Shaping a minibinder for a SUKH-3 domain containing protein

A leucine ends the chain of the target, a SUKH-3 domain containing protein, and offers both a greasy side chain and exposed backbone atoms. Beside it lie strands carrying hydrophobic residues, bordered by polar loops. A helical minibinder of 76 residues meets this surface with its first and third helices.

Target sequence: MTSYLPAGWTIEQIRTLSQDRSATPLSLDRLVVVEQPGQNEYMTLRPEAVLGFHDLCLVLDDGEWYMGQLGTDGSVVCWASYGPDLAEAIRNL

Starting binder: SEAEMRRRVDGILIYARRNFDRAAGDGVDVRELRELLERAERAEPAEALALLKRYWDLAKRRRKEHERREARRAGQ

Predicted starting complex, target first:
Amino acid sequence: MTSYLPAGWTIEQIRTLSQDRSATPLSLDRLVVVEQPGQNEYMTLRPEAVLGFHDLCLVLDDGEWYMGQLGTDGSVVCWASYGPDLAEAIRNL
Amino acid sequence: SEAEMRRRVDGILIYARRNFDRAAGDGVDVRELRELLERAERAEPAEALALLKRYWDLAKRRRKEHERREARRAGQ
Repeated sequence: MTSYLPAGWTIEQIRTLSQDRSATPLSLDRLVVVEQPGQNEYMTLRPEAVLGFHDLCLVLDDGEWYMGQLGTDGSVVCWASYGPDLAEAIRNL
Repeated sequence: SEAEMRRRVDGILIYARRNFDRAAGDGVDVRELRELLERAERAEPAEALALLKRYWDLAKRRRKEHERREARRAGQ
């Protein structure tokens, strides 16, 4: 499994900021997609990081943090983004 | 399974409730957010997950609207 933390962050920092002791990096070996606005179509992401907060996820792709949900099949479907700053993305959880 | 979906819903609700409390405390217009959250708490798991997805989408829009309103006030 090749799960990595975003550059400059430790899991403890993420757990502290989210107030979630169960927060954890997730494997990148999974399907991750984002919903296209106003369409029933998805764009596949190539994430650099996937973080789990129970079944909510934050996904880093091409400098952008997306919010999504972990499915029962292990895939992640994202529907919103919050820019390049992980702390800002966590504040929007 | 239904039990698995219920656990997923419960985990997400922790975050949604915290998000709601922060938004309300910051003066964001939370009327529709409250309704979505209350419906999600009552709903069957599959519907609850769909309502919670809508919750986050609306929360982002309401927060952005609030920030624009605050910026106009600061410009006075």

All structures and outcomes here are computed, so experiments could tell a different story. Each step edits the parent sequence, meaning the best design so far, and is compared with it.

Problem: The binder's W56, on helix 3, rests against the target's L56, M67, W79 and L93. Is the W56H variant predicted to bind worse than the parent sequence?

Solution: No, it is predicted to bind better, and W56H is carried forward. Histidine stays against the target's M67 and W79 but lets go of L56 and L93. Lost contacts do not explain a gain, though a smaller, more polar ring may fit here more comfortably.

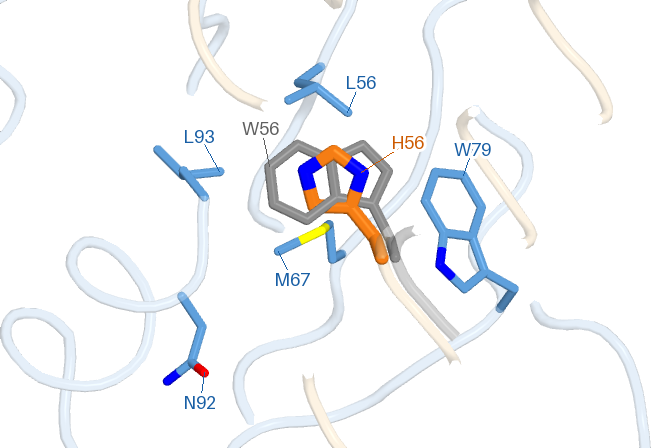
W56H near the target's L56, M67, W79 and L93, with the old side chain gray, the new one orange and target residues blue. Each close-up shows one of several predicted models, with close polar atoms joined by dashes; some don't hold up in repeat predictions, and the text doesn't count them.

Problem: On binder helix 1, E4 has no lasting contact, R8 forms a salt bridge with the target's D55 and a hydrogen bond to its L70 backbone, and Y15 hydrogen bonds to the target's D20 while lying against F53, L56 and L93. What happens to predicted affinity with E4I/R8L/Y15F?

Solution: Predicted affinity falls sharply, and the parent stays. The variant cannot be placed reliably on the target. Leucine and phenylalanine lack the polar groups that bonded to it, a plausible cause, but no single edit can be blamed.

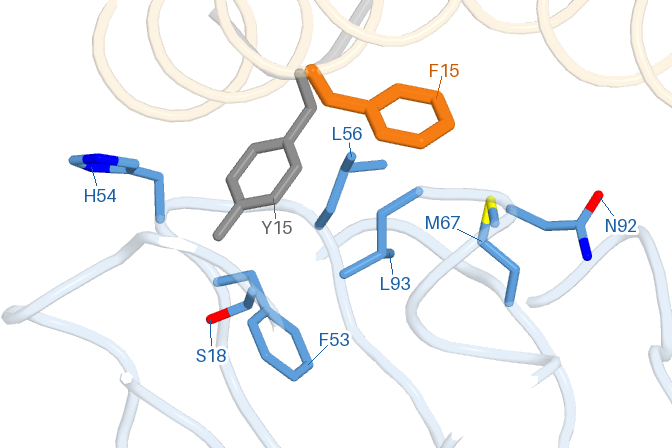
Y15F overlaid on the parent's pose, among the target's F53, H54, L56 and L93.

Problem: The binder's R8 still pairs with the target's D55 and L70 backbone, while K60, on helix 3, hydrogen bonds to the target's S81 backbone and leans on Y82. How does R8Q/K60Y change modelled binding?

Solution: It boosts modelled binding, and both edits join the parent. Q8 gives up the salt bridge but stays against the target's D55 and bonded to L70. Y60 lies against the target's Y82 and N92 and hydrogen bonds to the Y82 backbone. The binder's I14 and Y15 also reach the target's H54, and its N19 bonds to the L93 backbone. The pair may seat both helices better, though their shares cannot be separated.

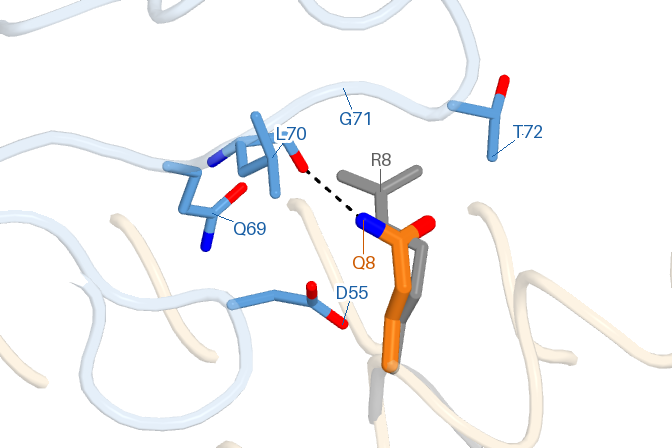
R8Q beside the target's D55, Q69 and L70.

Problem: The binder's I14 touches the target's H54, N19 hydrogen bonds to the backbone of the target's N92 and L93, and L49 only grazes the target's Q69. Is I14L/N19F/L49A expected to bind worse than the parent sequence?

Solution: Yes, it is predicted to be far worse and is dropped. L14 and A49 make no lasting contact, F19 merely brushes the target's N92 and L93, and the binder's Y60 loses its bond to the Y82 backbone. Phenylalanine cannot replace an amide's hydrogen bonds, which probably contributes.

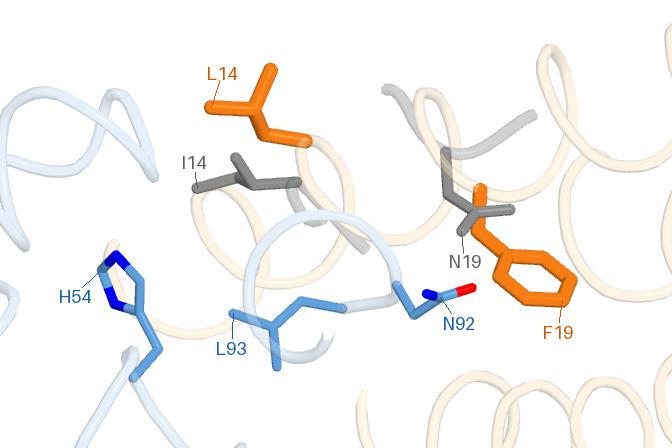
N19F and I14L with the target's H54, N92 and L93.

Problem: Along with I14 against the target's H54, binder helix 1 carries R22, which hydrogen bonds to the backbone of the target's R91 and L93. What becomes of computed affinity with I14A/R22V?

Solution: Computed affinity drops steeply, so the parent is kept. Neither new residue holds on to the target, and the binder's N19 loses its bond to L93. Short, nonpolar side chains probably cannot reach H54 or satisfy the backbone at the target's chain end.

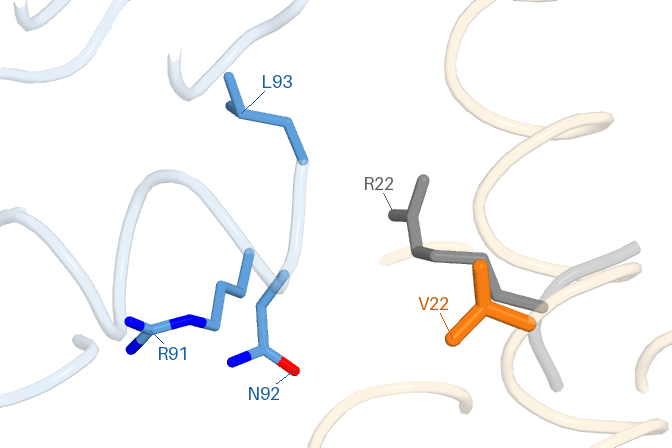
R22V near the target's R91, N92 and L93.

Problem: The binder's Q8 bonds to the target's L70 backbone beside D55, and its N19 bonds to the target's N92 and L93. What does Q8E/N19Q do to predicted binding?

Solution: It badly erodes predicted binding and is set aside. E8 hardly meets the target's D55 and loses the L70 bond, while Q19 has no lasting contact. Both edits look conservative, yet glutamate brings negative charge toward an aspartate, and glutamine may be too long for asparagine's geometry.

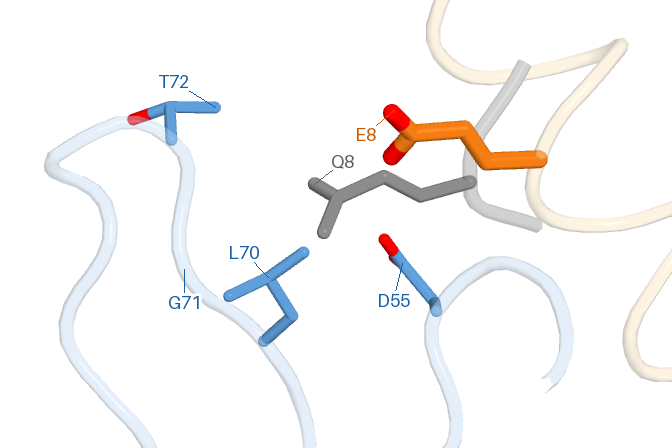
Q8E beside the target's D55 and L70.

Problem: The binder's G25, E35 and Y55, on helices 1, 2 and 3 respectively, have no lasting contact with the target. Does G25A/E35S/Y55F give a worse predicted binder than the parent sequence?

Solution: No, it gives a better predicted binder, and all three edits are kept. The new residues also stay off the target, so contacts do not explain the gain. Alanine generally suits a helix better than glycine, and the set may steady the binder's own fold.

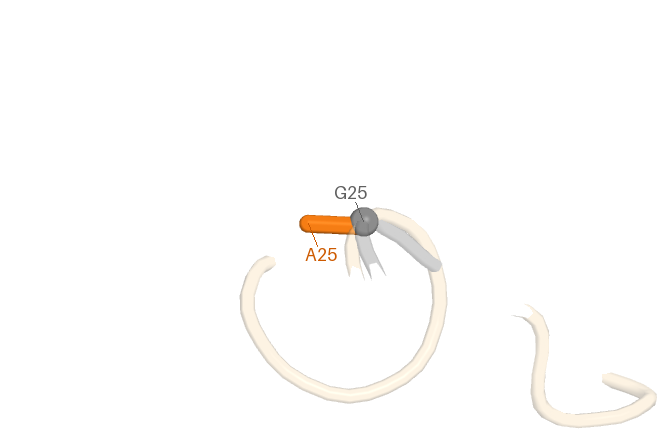
G25A, with no target residue near enough to draw.

Problem: The binder's Y60 lies against the target's Y82 and N92. What happens to modelled affinity when Y60E is introduced?

Solution: Modelled affinity falls a long way, and tyrosine stays. E60 touches the target's Y82 but not N92. On binder helix 1, Q8 loses its bond to the target's L70, and I14 and Y15 leave H54. This lone edit suggests that the broad ring helps position the whole binder.

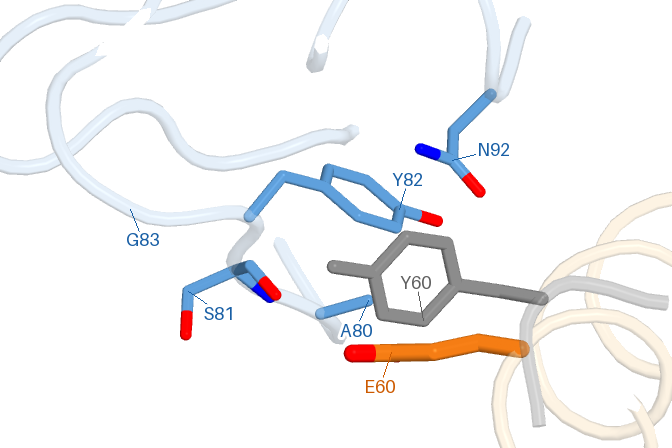
Y60E near the target's S81, Y82 and N92.

Problem: On binder helix 3, K53 forms a salt bridge with the target's E35 and rests on W79, Y60 spans the target's Y82 and N92, and R63 skims that same N92. How does K53L/Y60K/R63E alter expected binding?

Solution: Expected binding is much weaker, and the parent stands. No dependable bound arrangement emerges. Removing the salt bridge and the tyrosine ring together may leave helix 3 poorly anchored, though the individual effects are unknown.

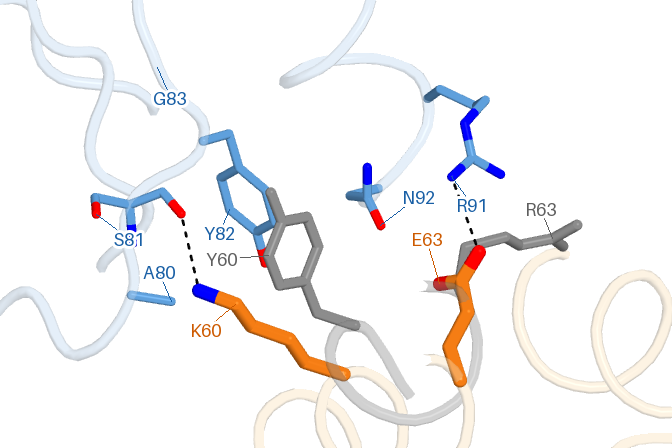
Y60K and R63E near the target's Y82, R91 and N92.

Problem: The binder's R18 hydrogen bonds to the target's S18 backbone, N19 bonds to the target's N92 and L93, and D57 sits against the target's W79. Is R18A/N19S/D57E predicted to bind worse than the parent sequence?

Solution: Yes, the prediction is far worse, and the edits are discarded. A18 loses contact, and S19 only just reaches the target's L93. E57 stays on the target's W79 but comes close to its like-charged E35. Lost hydrogen bonds and added repulsion could both contribute.

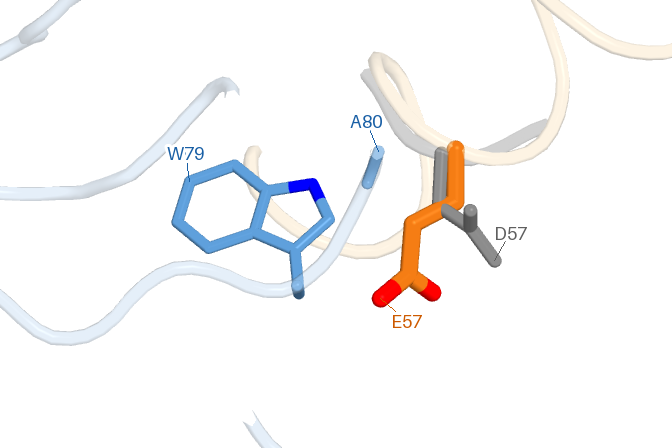
D57E beside the target's W79 and A80.

Problem: The binder's R18 bonds to the target's S18 backbone, and its Y60 covers the target's Y82 and N92. Where does predicted affinity go with R18K/Y60K?

Solution: Predicted affinity goes far down, leaving the parent in place. K18 only brushes the target's S18 and Q19. K60 bonds to the target's S81 backbone and touches Y82, as in the starting design, but misses N92. Keeping a positive charge at position 18 does not preserve its bond, and the missing ring at 60 probably adds to the loss.

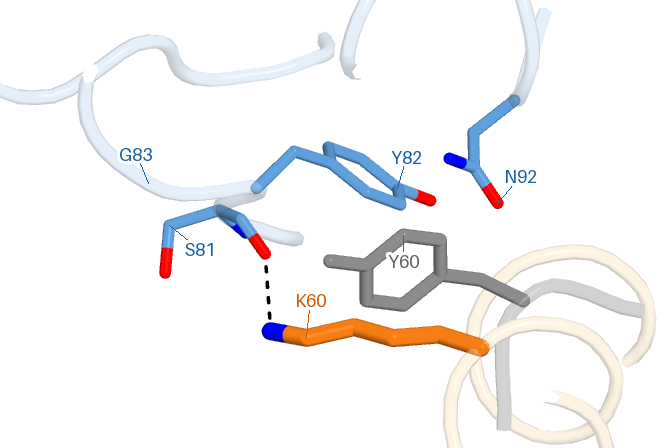
Y60K near the target's S81, Y82 and N92.

Problem: In the current parent, the binder's H56 nestles against the target's L56 and M67, with D57 against the target's W79. What is the effect of H56F/D57L on computed binding?

Solution: It erodes computed binding and is not kept. F56 adds contact with the target's W79 and L93, and its backbone hydrogen bonds to Y82, while L57 stays on W79. The contacts do not account for the loss. As with the starting tryptophan, touching more hydrophobic surface is no guarantee of a better design.

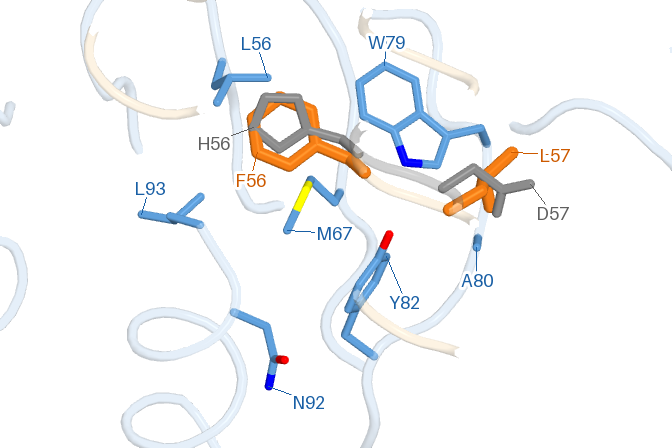
H56F and D57L among the target's L56, M67, W79 and L93.

Problem: The binder's D57 rests on the target's W79. Is the D57N variant modelled to bind worse than the parent sequence?

Solution: Yes, it is modelled to bind far worse, and aspartate stays. N57 still meets the target's W79, although the binder's N19 no longer presses against L93. So small a change in contacts explains little. The two side chains are similar in shape, which hints that the charge matters, perhaps within the binder itself.

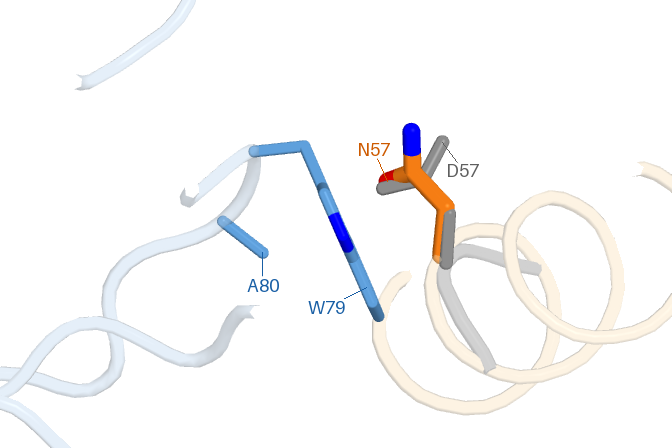
D57N beside the target's W79 and A80.

Problem: On binder helix 1, Q8 bonds to the target's L70 backbone, I12 lies against the target's D55, L56 and Q69, and Y15 bonds to the target's D20 amid F53, H54, L56 and L93. What happens to expected affinity with Q8Y/I12K/Y15L?

Solution: Expected affinity falls heavily, and the parent remains. The variant finds no convincing position on the target. Replacing the amide, putting a charge beside the target's L56 and removing the ring probably disrupt too much of this helix face at once.

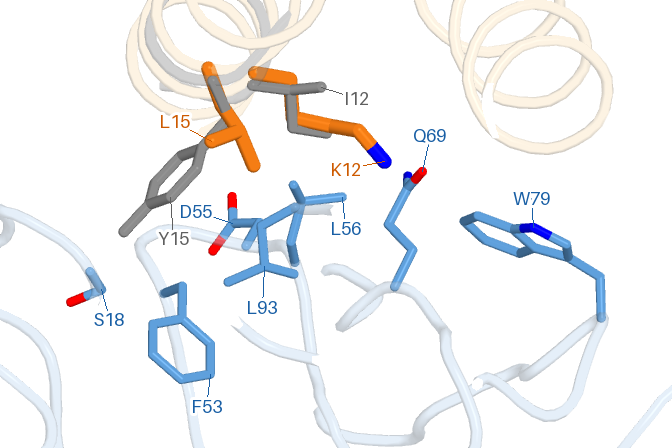
Y15L and I12K overlaid on the parent's pose, near the target's F53, D55, L56 and Q69.

Problem: The ring of the binder's Y60 meets the target's Y82 and N92. How does Y60M change predicted binding?

Solution: It greatly weakens predicted binding and is rejected. M60 keeps the target's Y82 but loses N92, and the binder's K64 loses its salt bridge with the target's E88. A flexible hydrophobic chain seems unable to stand in for the ring.

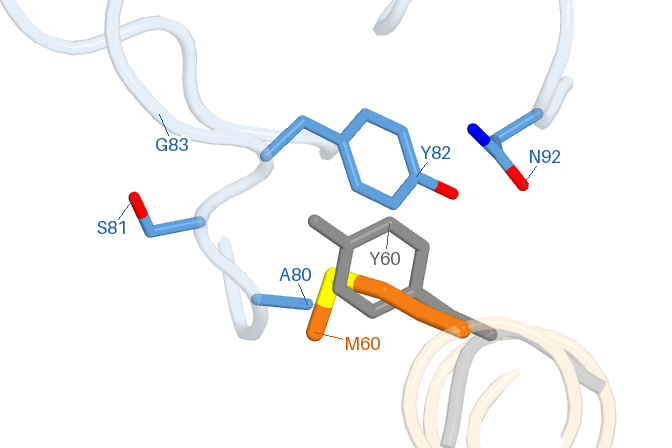
Y60M near the target's Y82, G83 and N92.

Problem: The binder's Y60 makes those contacts with the target's Y82 and N92 from within helix 3. Is Y60P computed to bind worse than the parent sequence?

Solution: Yes, it is computed to be far worse, so tyrosine is retained. P60 touches only the target's Y82, and the binder's I14, N19 and D57 slip from the target's H54, L93 and W79 respectively. Besides lacking tyrosine's reach, proline may distort the helix.

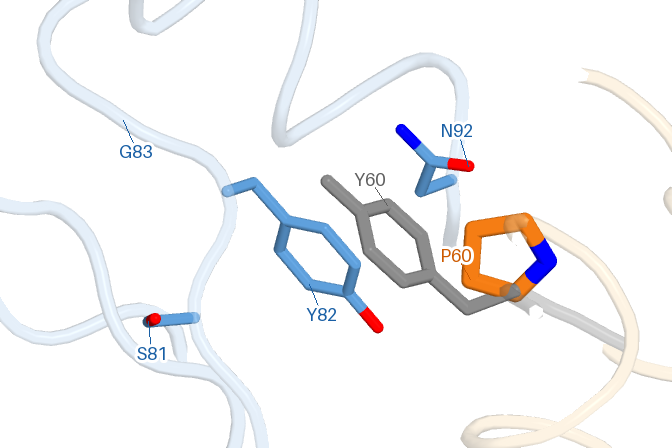
Y60P near the target's S81, Y82 and N92.

Problem: The binder's E4 grazes the target's T72, Q8 sits by the target's D55 and bonds to L70, and R63 skims the target's N92. How does modelled affinity respond to E4G/Q8D/R63Y?

Solution: Modelled affinity declines steeply, and the parent is unchanged. G4 makes no lasting contact, and Y63 still only skims the target's N92. D8 loses the L70 bond and sets its negative charge beside the target's D55. This echoes Q8E and suggests repulsion, though neither acidic edit is tested alone.

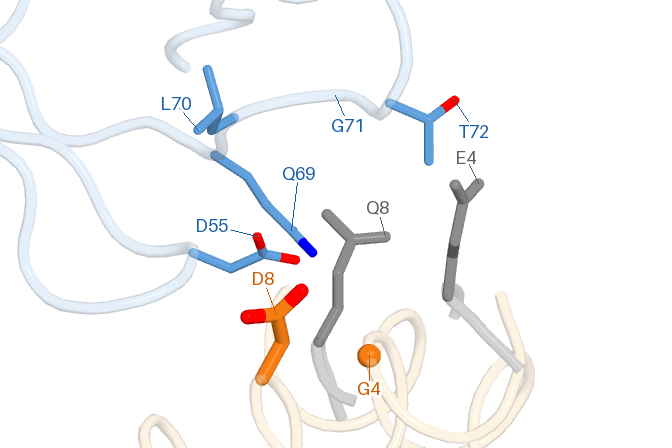
Q8D and E4G near the target's D55, L70 and T72.

Problem: The binder's L49, on helix 3, makes only slight contact with the target's Q69. What does L49I do to expected binding?

Solution: It lowers expected binding, and leucine stays. The backbone of I49 gains a hydrogen bond to the target's Q69, so the contacts do not explain the decline. Isoleucine branches close to the backbone and may fit this helix less well.

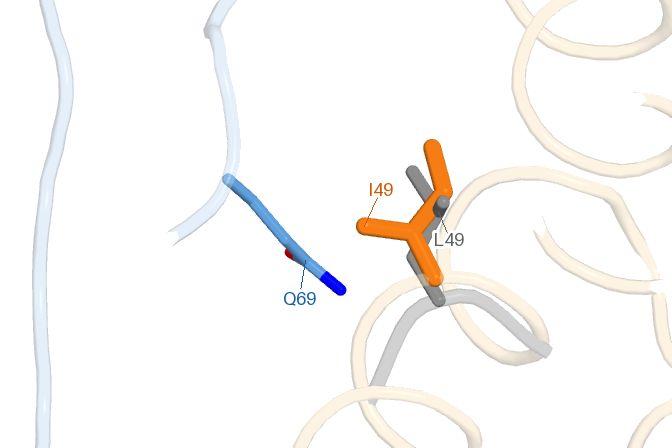
L49I beside the target's Q69.

Problem: The binder's Y15 hydrogen bonds to the target's D20 and lies against D20, F53, H54, L56 and L93. Is Y15V predicted to bind worse than the parent sequence?

Solution: Yes, it is predicted to bind worse and is not adopted. V15 keeps the target's H54, L56 and L93 but loses D20 and F53. The binder's I12 also leaves the target's L56, and R18 loses its bond to S18. Tyrosine probably suits this spot because it combines a large ring with a hydroxyl.

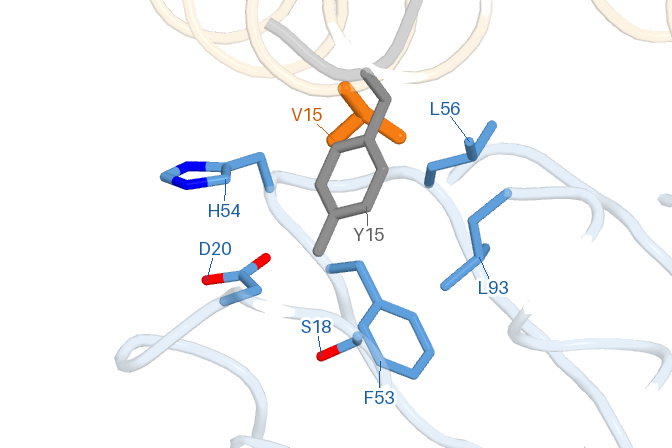
Y15V among the target's D20, F53, H54, L56 and L93.

The best design overall carries R8Q/G25A/E35S/Y55F/W56H/K60Y. It is predicted to bind far better than the starting design, with a confidently modelled interface.

Final binder: SEAEMRRQVDGILIYARRNFDRAAADGVDVRELRSLLERAERAEPAEALALLKRFHDLAYRRRKEHERREARRAGQ

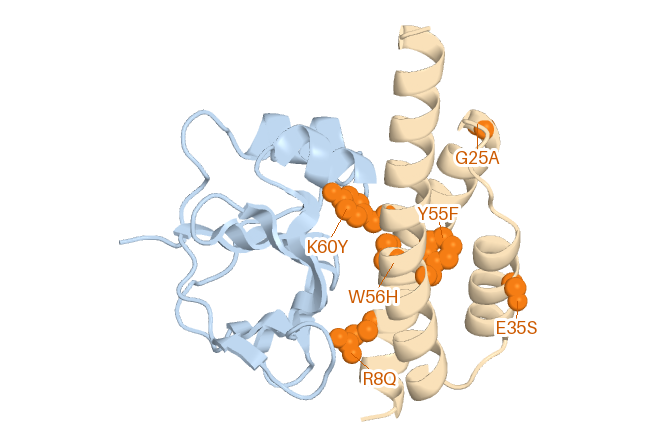
The final complex, with the target pale blue, the binder pale orange and the side chains that differ from the start as orange spheres.

On binder helix 1, the predictions favor a neutral amide at position 8 for the target's L70 backbone, isoleucines at 12 and 14 against the target's L56 and H54, and a tyrosine at 15 that reaches from the target's hydrophobic patch to D20. They also favor keeping R18, N19 and R22, which hydrogen bond to the target's backbone at S18 and from R91 to L93, although these three are only ever edited alongside other positions.

On helix 3, they favor lysines at 53 and 64 opposite the target's E35 and E88, a compact histidine at 56 against the target's L56 and M67, aspartate at 57 by the target's W79, and tyrosine at 60 across the target's Y82 and N92. Edits made alone give the firmest support to H56, D57, Y60, Y15 and the peripheral L49 of the binder. The predictions argue against acidic side chains near the target's D55, against giving up either interface tyrosine, and against assuming that a similar or greasier side chain will serve as well.